# Side-chain replacements in a minibinder against a siderophore-interacting protein domain

Target sequence: MYVIASDSTVVSRAAGRVLIAGTEANLDEVRAVVATLGDRARGQIFVEVPDAGHIDPIATPERVTVTWLTRDTRSGEMGTGLACAPGQALGRAIRAWVGEMSTGVSEIDGDDVCVWIGRDVPNDYVLV

Starting binder: PIRSIIITARRGDRVIRQRFPPGFPFADLDSMSPEARERVLARFVRFFLRMNDDPDGWEVEVEL

In silico complex, binder last:
């Protein structure tokens, strides 16, 4: 698994899969990265937003899925009833996708994934 | 070709239902062997469950 810092707005691996993750603060950058994808790009985009009112659709290649993660409808800490902190829903989704979708389904795509994560995303939720 | 799916997961009184629009792996399911397709869908279901909650104990229905 490769990680490309948010300063790099180009995802050039045409044969691999992509994982693109950001928040509402990263939306313009997410769009710029998505614009560098070829029509046959495959993978997943997660955008975490405070609420559904912040959803602003992204045009994507046919084989790339966008999932919007609204903080106000998702549980933060179990048993508290509190909504997610910034980055918490995103980290959960990234870990789930990496665990289930990045390997073991590689008959089509191989094991390589090009990862772009917005620079404001808390690393504590994503990397551990 | 299969373009989207609907996943319904139930555990106790909780129900999670979501439609997934076109995208990986749904665009490629028709090109897979039946065994590969079953494996990919099973992985996607686990991803969906883990993204939303603890993955254990759910009864899941997939609609293509």
């Amino acid at each position: 698994m490769y990680v490309i810092a948010s300063d790099s707005t180009v995802v050039s691996r045409a044969a691999g899969r992509v994982l693109i993750a950001g928040t509402e603060a990263n939306l313009d950058e997410v769009r710029a990265v998505v614009a560098t994808l070829g029509d046959r790009a495959r993978g997943q985009i997660f955008v975490e937003v405070p609420d559904a009112g912040h959803i602003d659709p992204i045009a994507t290649p046919e084989r790339v899925t966008v999932t919007w993660l609204t903080r106000d409808t998702r549980s933060g800490e179990m048993g508290t009833g509190l909504a997610c902190a910034p980055g918490q829903a995103l980290g959960r989704a990234i870990r789930a996708w990496v665990g289930e979708m990045s390997t073991g389904v590689s008959e089509i795509d191989g094991d390589d994934v090009c990862v772009w994560i917005g620079r404001d995303v808390p690393n504590d939720y994503v990397l551990v | 070709p299969i373009r989207s799916i609907i996943i319904t997961a139930r555990r106790g009184d909780r129900v999670i239902r979501q439609r997934f629009p076109p995208g990986f792996p749904f665009a490629d399911l028709d090109s897979m062997s039946p065994e590969a397709r079953e494996r990919v869908l099973a992985r996607f279901v686990r991803f969906f469950l883990r993204m939303n909650d603890d993955p254990d104990g759910w009864e899941v229905e997939v609609e293509l």

The target is annotated as a siderophore-interacting protein C-terminal domain-containing protein. The site comprised a helix running from Arg92 to Met101, neighbouring strands carrying Phe46, Thr65 and Thr67, and loops bearing Arg42, Arg63, Arg74 and Val105 to Ile108. The 64-residue binder initially met it with its helix, including Arg43, Phe44, Phe47, Arg50 and Met51, and the preceding loop, including Phe24 and Asp28.

All structures here were predicted, and every binding outcome was computed from their interfaces rather than measured. Each round was compared with the working design, the best one up to that point.

## Round 1: Phe47Ser

Phe47Ser was a large predicted loss and was discarded. From the binder's helix, the phenylalanine had rested against the target's Phe46, Ala96, Trp97, Glu100 and Met101. With serine, the complex could not be modelled reliably. A small polar side chain probably left this mostly hydrophobic patch unfilled.

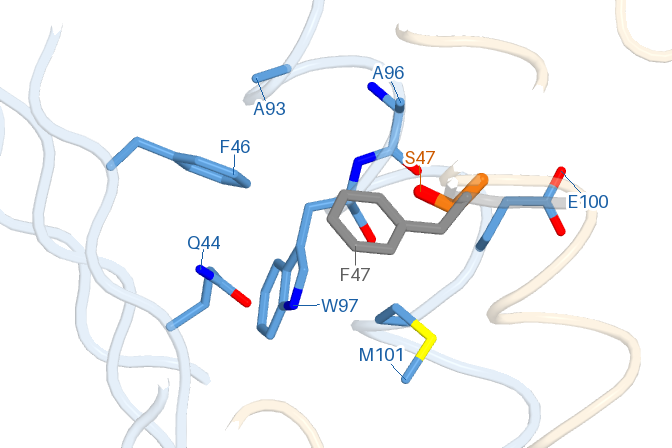
Phe47Ser laid onto the earlier pose near target Phe46, Trp97 and Met101, with the old side chain gray, the new one orange and target residues blue. Throughout, dashed lines are the polar contacts of just the one model drawn; the discussion ignores those that don't recur across predictions.

## Round 2: Arg43Tyr/Arg50Lys

The Arg43Tyr/Arg50Lys variant was expected to be a much weaker binder and was dropped. Both helix arginines had lain against the target's Glu100, with Arg50 forming a salt bridge. No dependable binding geometry emerged. Disturbed contacts around that glutamate were a plausible cause, though neither replacement was tested alone.

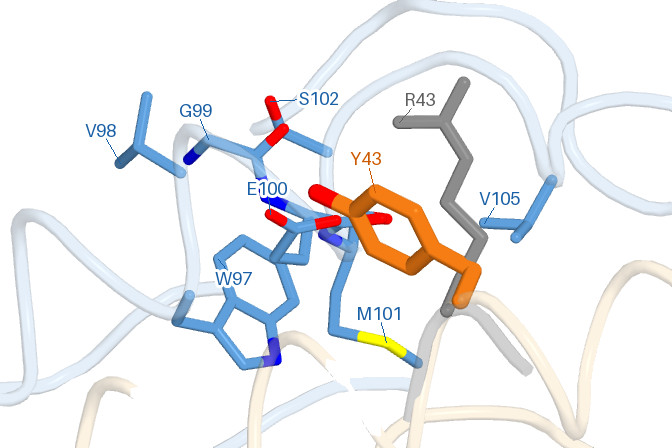
Arg43Tyr laid onto the earlier pose near target Glu100, Met101 and Val105.

## Round 3: Asp28Met

Asp28Met left predicted binding about unchanged and was not kept. The loop aspartate had formed salt bridges with the target's Arg42 and Arg63 and touched its Ile108. Methionine retained only the Ile108 contact, suggesting that these salt bridges contributed little overall.

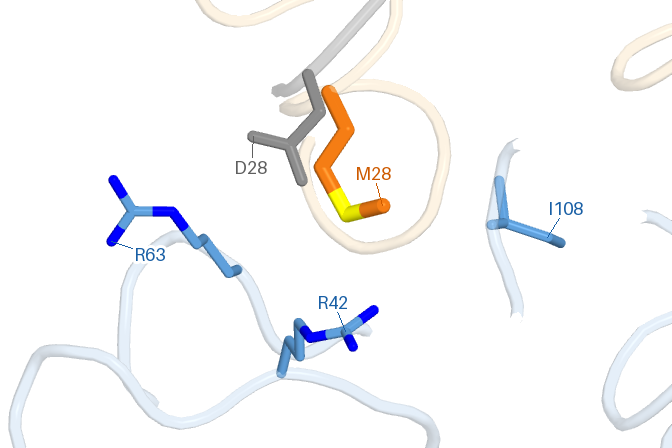
Asp28Met with target Arg42, Arg63 and Ile108.

## Round 4: Phe47Ile

With Phe47Ile, the prediction was essentially level, so phenylalanine stayed. Isoleucine still met the target's Ala96, Trp97, Glu100 and Met101 but no longer reached its Phe46, and the binder's Phe44 lost touch with target Met101. Set beside the serine result, this implied that hydrophobic bulk mattered more here than an aromatic ring.

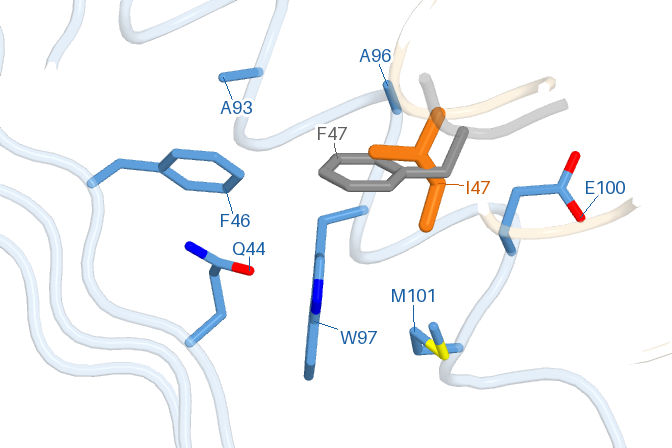
Phe47Ile with target Phe46, Ala96, Trp97 and Met101.

## Round 5: Asp28Asn/Ala36Met/Arg39Met/Phe47His

Asp28Asn/Ala36Met/Arg39Met/Phe47His gave a far poorer predicted binder and was rejected. Its placement on the target was uncertain. The replacements removed the charges that had paired binder Asp28 with target Arg42 and Arg63, and binder Arg39 with target Glu107, and enlarged a helix alanine near that glutamate. A polar histidine at binder position 47 was a likely liability, but its share could not be separated.

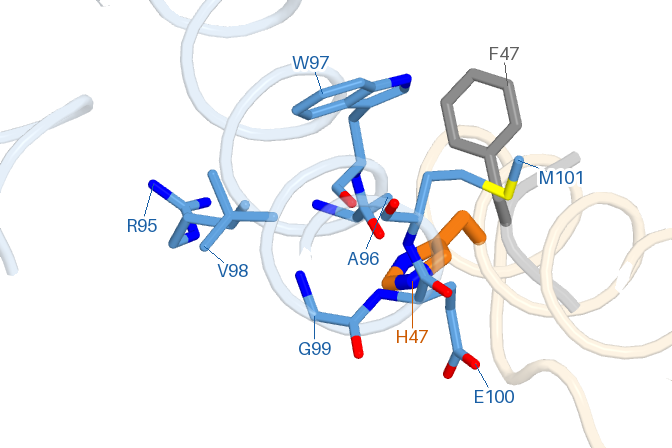
Phe47His laid onto the earlier pose near target Ala96, Trp97 and Met101.

## Round 6: Val40Arg/Arg43Glu/Phe47Asn/Arg50Lys

A steep predicted loss followed Val40Arg/Arg43Glu/Phe47Asn/Arg50Lys, which was set aside. No trustworthy complex was obtained. On the binder's helix, a charge replaced the valine that had met target Val105, an acid replaced an arginine beside target Glu100, position 47 became polar, and the arginine bridging to Glu100 became lysine. Any of these could have contributed.

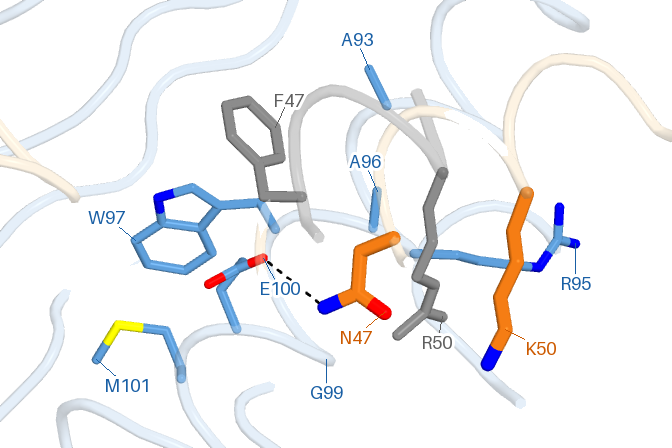
Phe47Asn and Arg50Lys near target Ala96, Trp97 and Glu100.

## Round 7: Met51Phe

Met51Phe made a poorer predicted binder, so methionine remained. At the end of the binder's helix, it had touched the target's Thr67 and Ala93. Phenylalanine kept both and also reached Leu69 and Arg74. The added contacts did not explain the loss, although a rigid ring may have fitted less comfortably than a flexible chain.

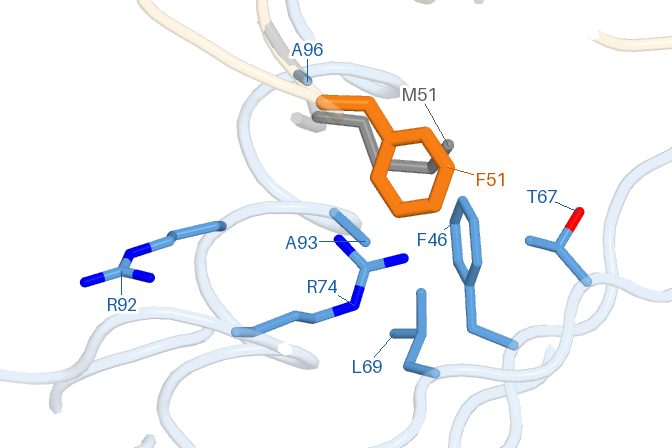
Met51Phe with target Thr67, Leu69, Arg74 and Ala93.

## Round 8: Phe44Lys

The binder carrying Phe44Lys was expected to be much weaker and went no further. The helix phenylalanine had leaned on the target's Met101, and the variant yielded no credible binding arrangement. Lysine probably put a charge where the interface, or the binder's own core, needed a hydrophobic surface.

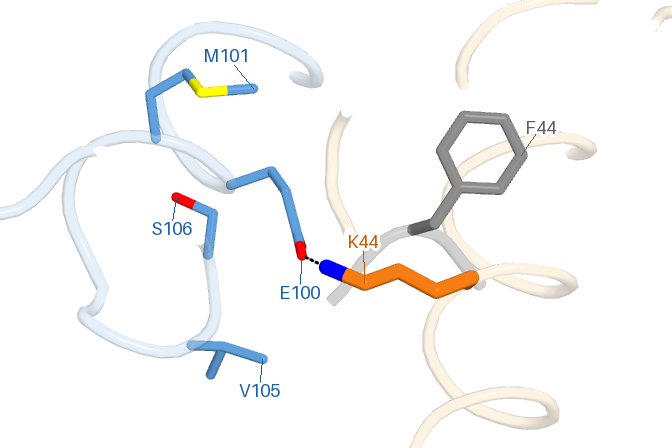
Phe44Lys near target Glu100, Met101 and Val105.

## Round 9: Phe24Leu

Phe24Leu brought neither a predicted gain nor a loss and was not adopted. The loop phenylalanine had lain against the target's Arg17 and Arg42 and shared a backbone hydrogen bond with its Arg63. Leucine merely grazed target Thr65. With other contacts reshuffling, the ring appeared dispensable.

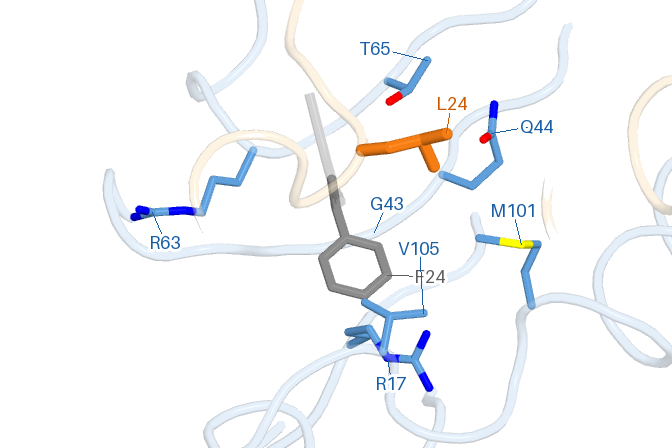
Phe24Leu with target Arg17, Arg63 and Thr65.

## Round 10: Pro22Asn/Phe24Asn

Pro22Asn/Phe24Asn was a predicted gain and became the working design. In the binder's loop, Asn24 hydrogen-bonded to the target's Thr65 and to the backbone of its Gly43 and Arg63, while position 22 stayed peripheral. The binder shifted, bringing its Gln18 and Phe20 onto target Thr67 and Thr65 and breaking the salt bridge from its Asp28 to target Arg42.

An amide can both donate and accept hydrogen bonds, which seemed to suit these exposed backbone groups. Removing the proline may also have freed the loop, so the credit belonged to the pair.

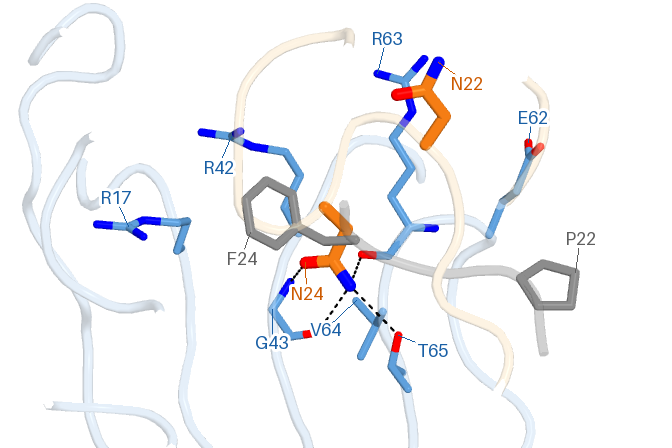
Phe24Asn and Pro22Asn with target Gly43, Arg63 and Thr65.

## Round 11: Asn52Gln

Asn52Gln produced a better predicted binder and was carried forward. Just beyond the binder's helix, asparagine had by now only brushed the target's Arg74, and the longer glutamine lightly touched both Arg74 and Arg92. Elsewhere, binder Phe26 gained target Asp109 and binder Met32 gained target Val105, while other contacts lapsed. The local change offered no clear explanation.

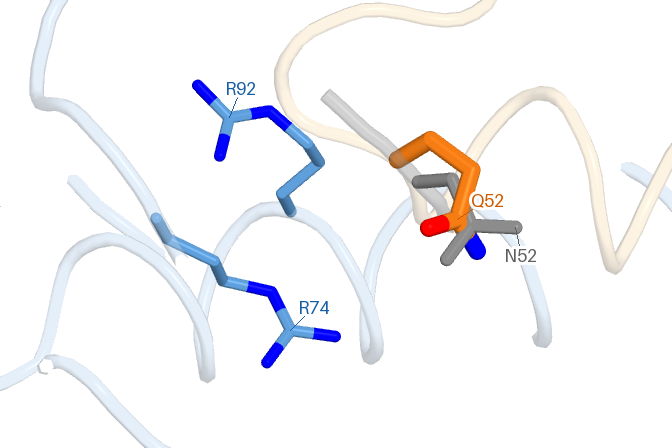
Asn52Gln with target Arg74 and Arg92.

## Round 12: Pro25Ala

Predicted binding held steady with Pro25Ala, and proline was retained. Both loop residues touched the target's Met101, while the backbone hydrogen bond moved from target Arg42 to Arg17. The binder's Gly23 picked up Arg42 instead, so the loop apparently could trade backbone partners at little cost.

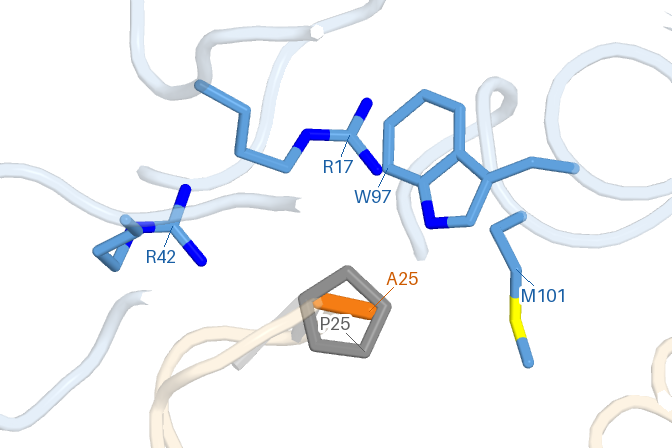
Pro25Ala with target Arg17, Arg42 and Met101.

## Round 13: Phe26Trp

Phe26Trp was expected to make a stronger binder and joined the working design. The loop phenylalanine had contacted the target's Met101, Gly104, Val105 and Asp109. Tryptophan kept Met101 and Val105, reached Ile108 and hydrogen-bonded to the backbone of target Thr103. The indole probably suited this spot by combining a broad hydrophobic face with a hydrogen-bond donor that phenylalanine lacks.

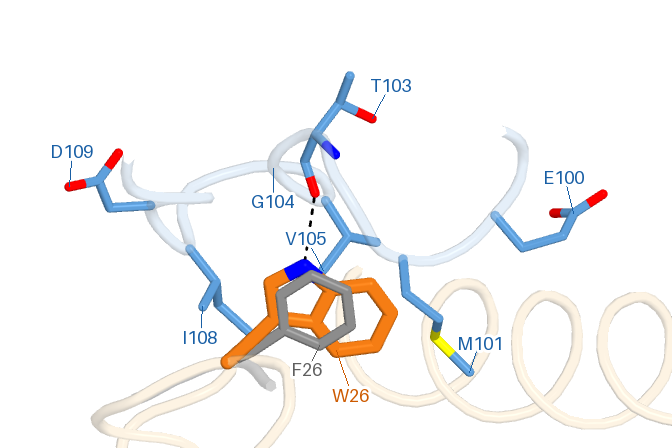
Phe26Trp with target Met101, Thr103, Val105 and Ile108.

## Round 14: Arg19Gln/Asn24Asp/Phe47Asp/Arg50Ala

Arg19Gln/Asn24Asp/Phe47Asp/Arg50Ala was a severe predicted loss and was abandoned. The binder could not be placed with any certainty. Its strand residue Arg19 had been marginal, but Asp24 lacked the amide donor, Asp47 brought charge to the hydrophobic patch, and Ala50 could not pair with target Glu100. Their individual costs remained unknown.

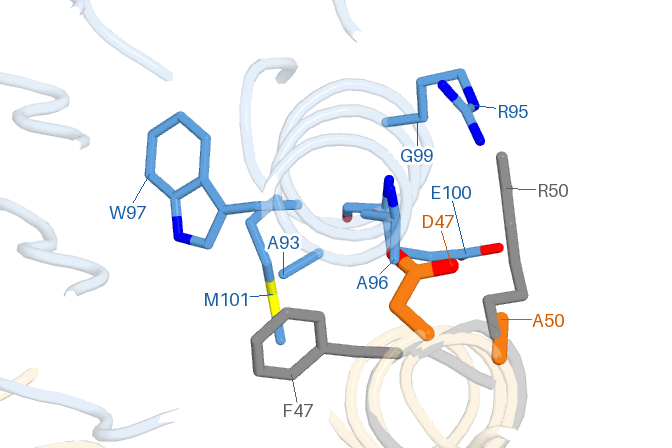
Phe47Asp and Arg50Ala laid onto the earlier pose near target Ala96, Trp97 and Glu100.

## Round 15: Ile16Leu

The Ile16Leu variant was a poorer predicted binder and was not kept. Neither residue, on the binder's second strand, made lasting contact with the target, so the interface did not account for the result. Beta-branched isoleucine generally favors strands more than leucine does and may have supported the fold better.

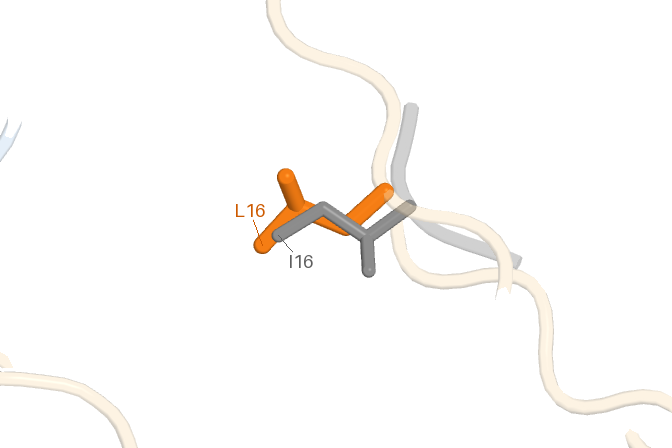
Ile16Leu, with no target residue close enough to be drawn.

## Round 16: Arg14Glu/Ala36Glu

Arg14Glu/Ala36Glu was expected to bind far more weakly and was discarded. The binder's strand residue 14 lost a faint contact with target Thr73. Its helix residue Ala36 had skimmed the target loop from Val105 to Ile108, whereas glutamate skimmed only Val105, and binder Trp26 lost target Ile108. Added negative charge near this acidic loop may have been unfavorable, though neither replacement was isolated.

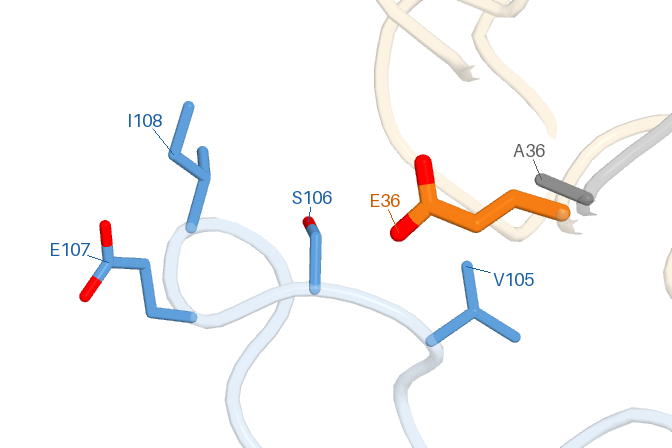
Ala36Glu with target Val105, Ser106, Glu107 and Ile108.

## Round 17: Arg50Leu/Asp53Lys

Arg50Leu/Asp53Lys was rejected as a much poorer predicted binder. Binder Arg50 had bridged to target Glu100, and binder Asp53, in the loop after the helix, had touched target Arg74 and hydrogen-bonded to Ser75. The binder moved, leaving Leu50 loosely near target Asp28, Glu29 and Ala32, and Lys53 against target Arg119. Together, the replacements probably removed the charge matching that had helped position the helix.

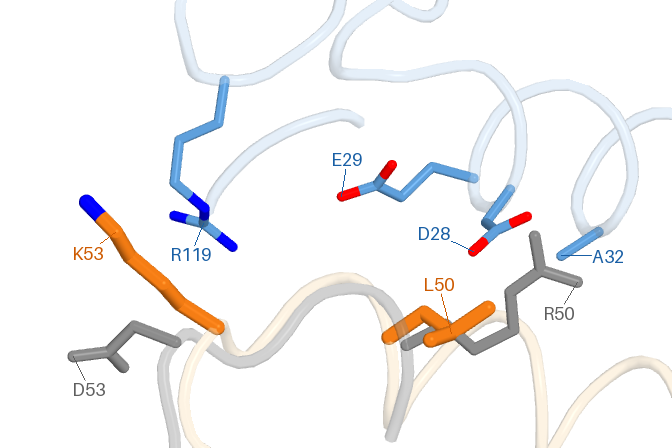
Arg50Leu and Asp53Lys, with the old binder laid onto the new pose, near target Asp28, Glu29, Ala32 and Arg119.

## Round 18: Pro1Gly/Gln18Glu/Pro25Ala/Phe44Tyr

Pro1Gly/Gln18Glu/Pro25Ala/Phe44Tyr delivered a predicted gain and became the working design. Binder position 1 stayed clear of the target, and strand position 18 lost its hydrogen bond to target Thr67. Ala25 kept backbone bonds to target Arg17 and Arg42 but left Met101, which Tyr44 still contacted. The binder's Asn24 gained bonds to the backbone of target Gly43 and Arg63, and its Trp26 reached target Glu100.

A better-seated loop was one possible reason. No single replacement could be credited, and Pro25Ala alone had been neutral in an earlier design.

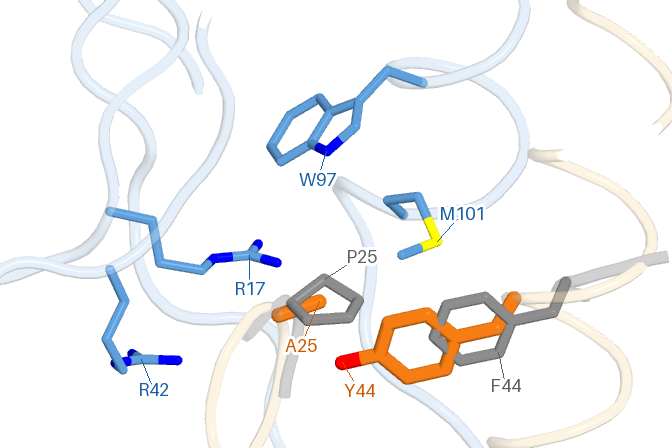
Pro25Ala and Phe44Tyr with target Arg17, Arg42, Trp97 and Met101.

## Round 19: Arg39Ile/Met51Phe

With Arg39Ile/Met51Phe came a large predicted loss, and the working design stood. On the binder's helix, position 39 exchanged a hydrogen bond to target Ser106 for contact with Val105. Position 51 kept target Ala93 and its backbone bond to Arg74, but traded target Phe46 for Thr67 and Leu69. The result agreed with the earlier cost of Met51Phe, and the missing hydrogen bond may have added to it.

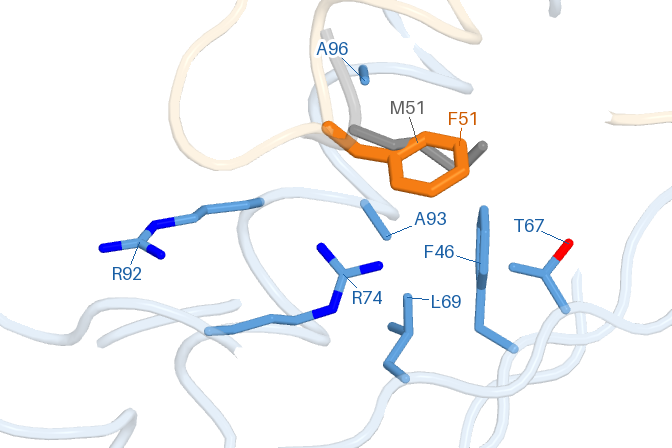
Met51Phe with target Phe46, Thr67, Leu69, Arg74 and Ala93.

## The final design and the target's preferences

The best design came from round 18 and carried Pro1Gly/Gln18Glu/Pro22Asn/Phe24Asn/Pro25Ala/Phe26Trp/Phe44Tyr/Asn52Gln. It was expected to be a much stronger binder than the start, with a confidently modelled interface.

Final binder: GIRSIIITARRGDRVIRERFPNGNAWADLDSMSPEARERVLARYVRFFLRMQDDPDGWEVEVEL

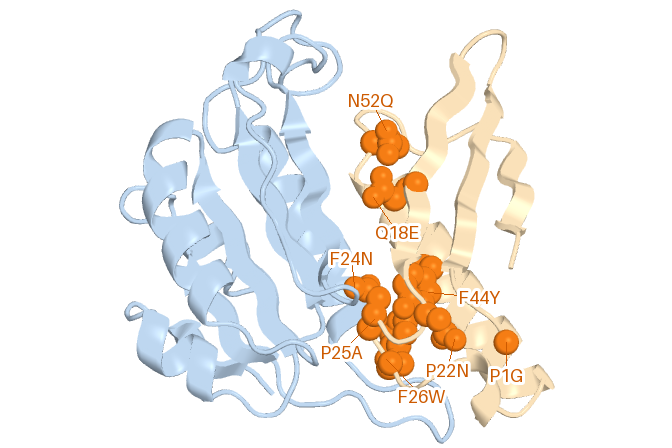
The whole final complex, with the target pale blue, the binder pale orange and side chains that differ from the start as orange spheres.

The predictions favored a hydrophobic centre on the binder: phenylalanine or isoleucine at 47 against target Ala96, Trp97 and Met101, phenylalanine or tyrosine at 44 against Met101, and methionine at 51 beside target Phe46 and Ala93. In the binder's loop, they favored tryptophan at 26, covering target Val105 and Ile108 while bonding to the Thr103 backbone, and asparagine at 24, introduced with Asn22, for hydrogen bonds to target Gly43, Arg63 and Thr65. Glutamine at binder position 52 also helped, for unclear reasons.

Around that centre, the models favored keeping binder Arg43 and Arg50 beside target Glu100, Arg39 near target Ser106, and Asp53 by target Arg74 and Ser75, although this evidence came only from combined replacements. Binder positions 25 and 28 appeared more forgiving.

The predictions argued against small or polar residues at binder position 47, lysine at 44, phenylalanine at 51, leucine at 16 and, less certainly, glutamate at 14 and 36 together.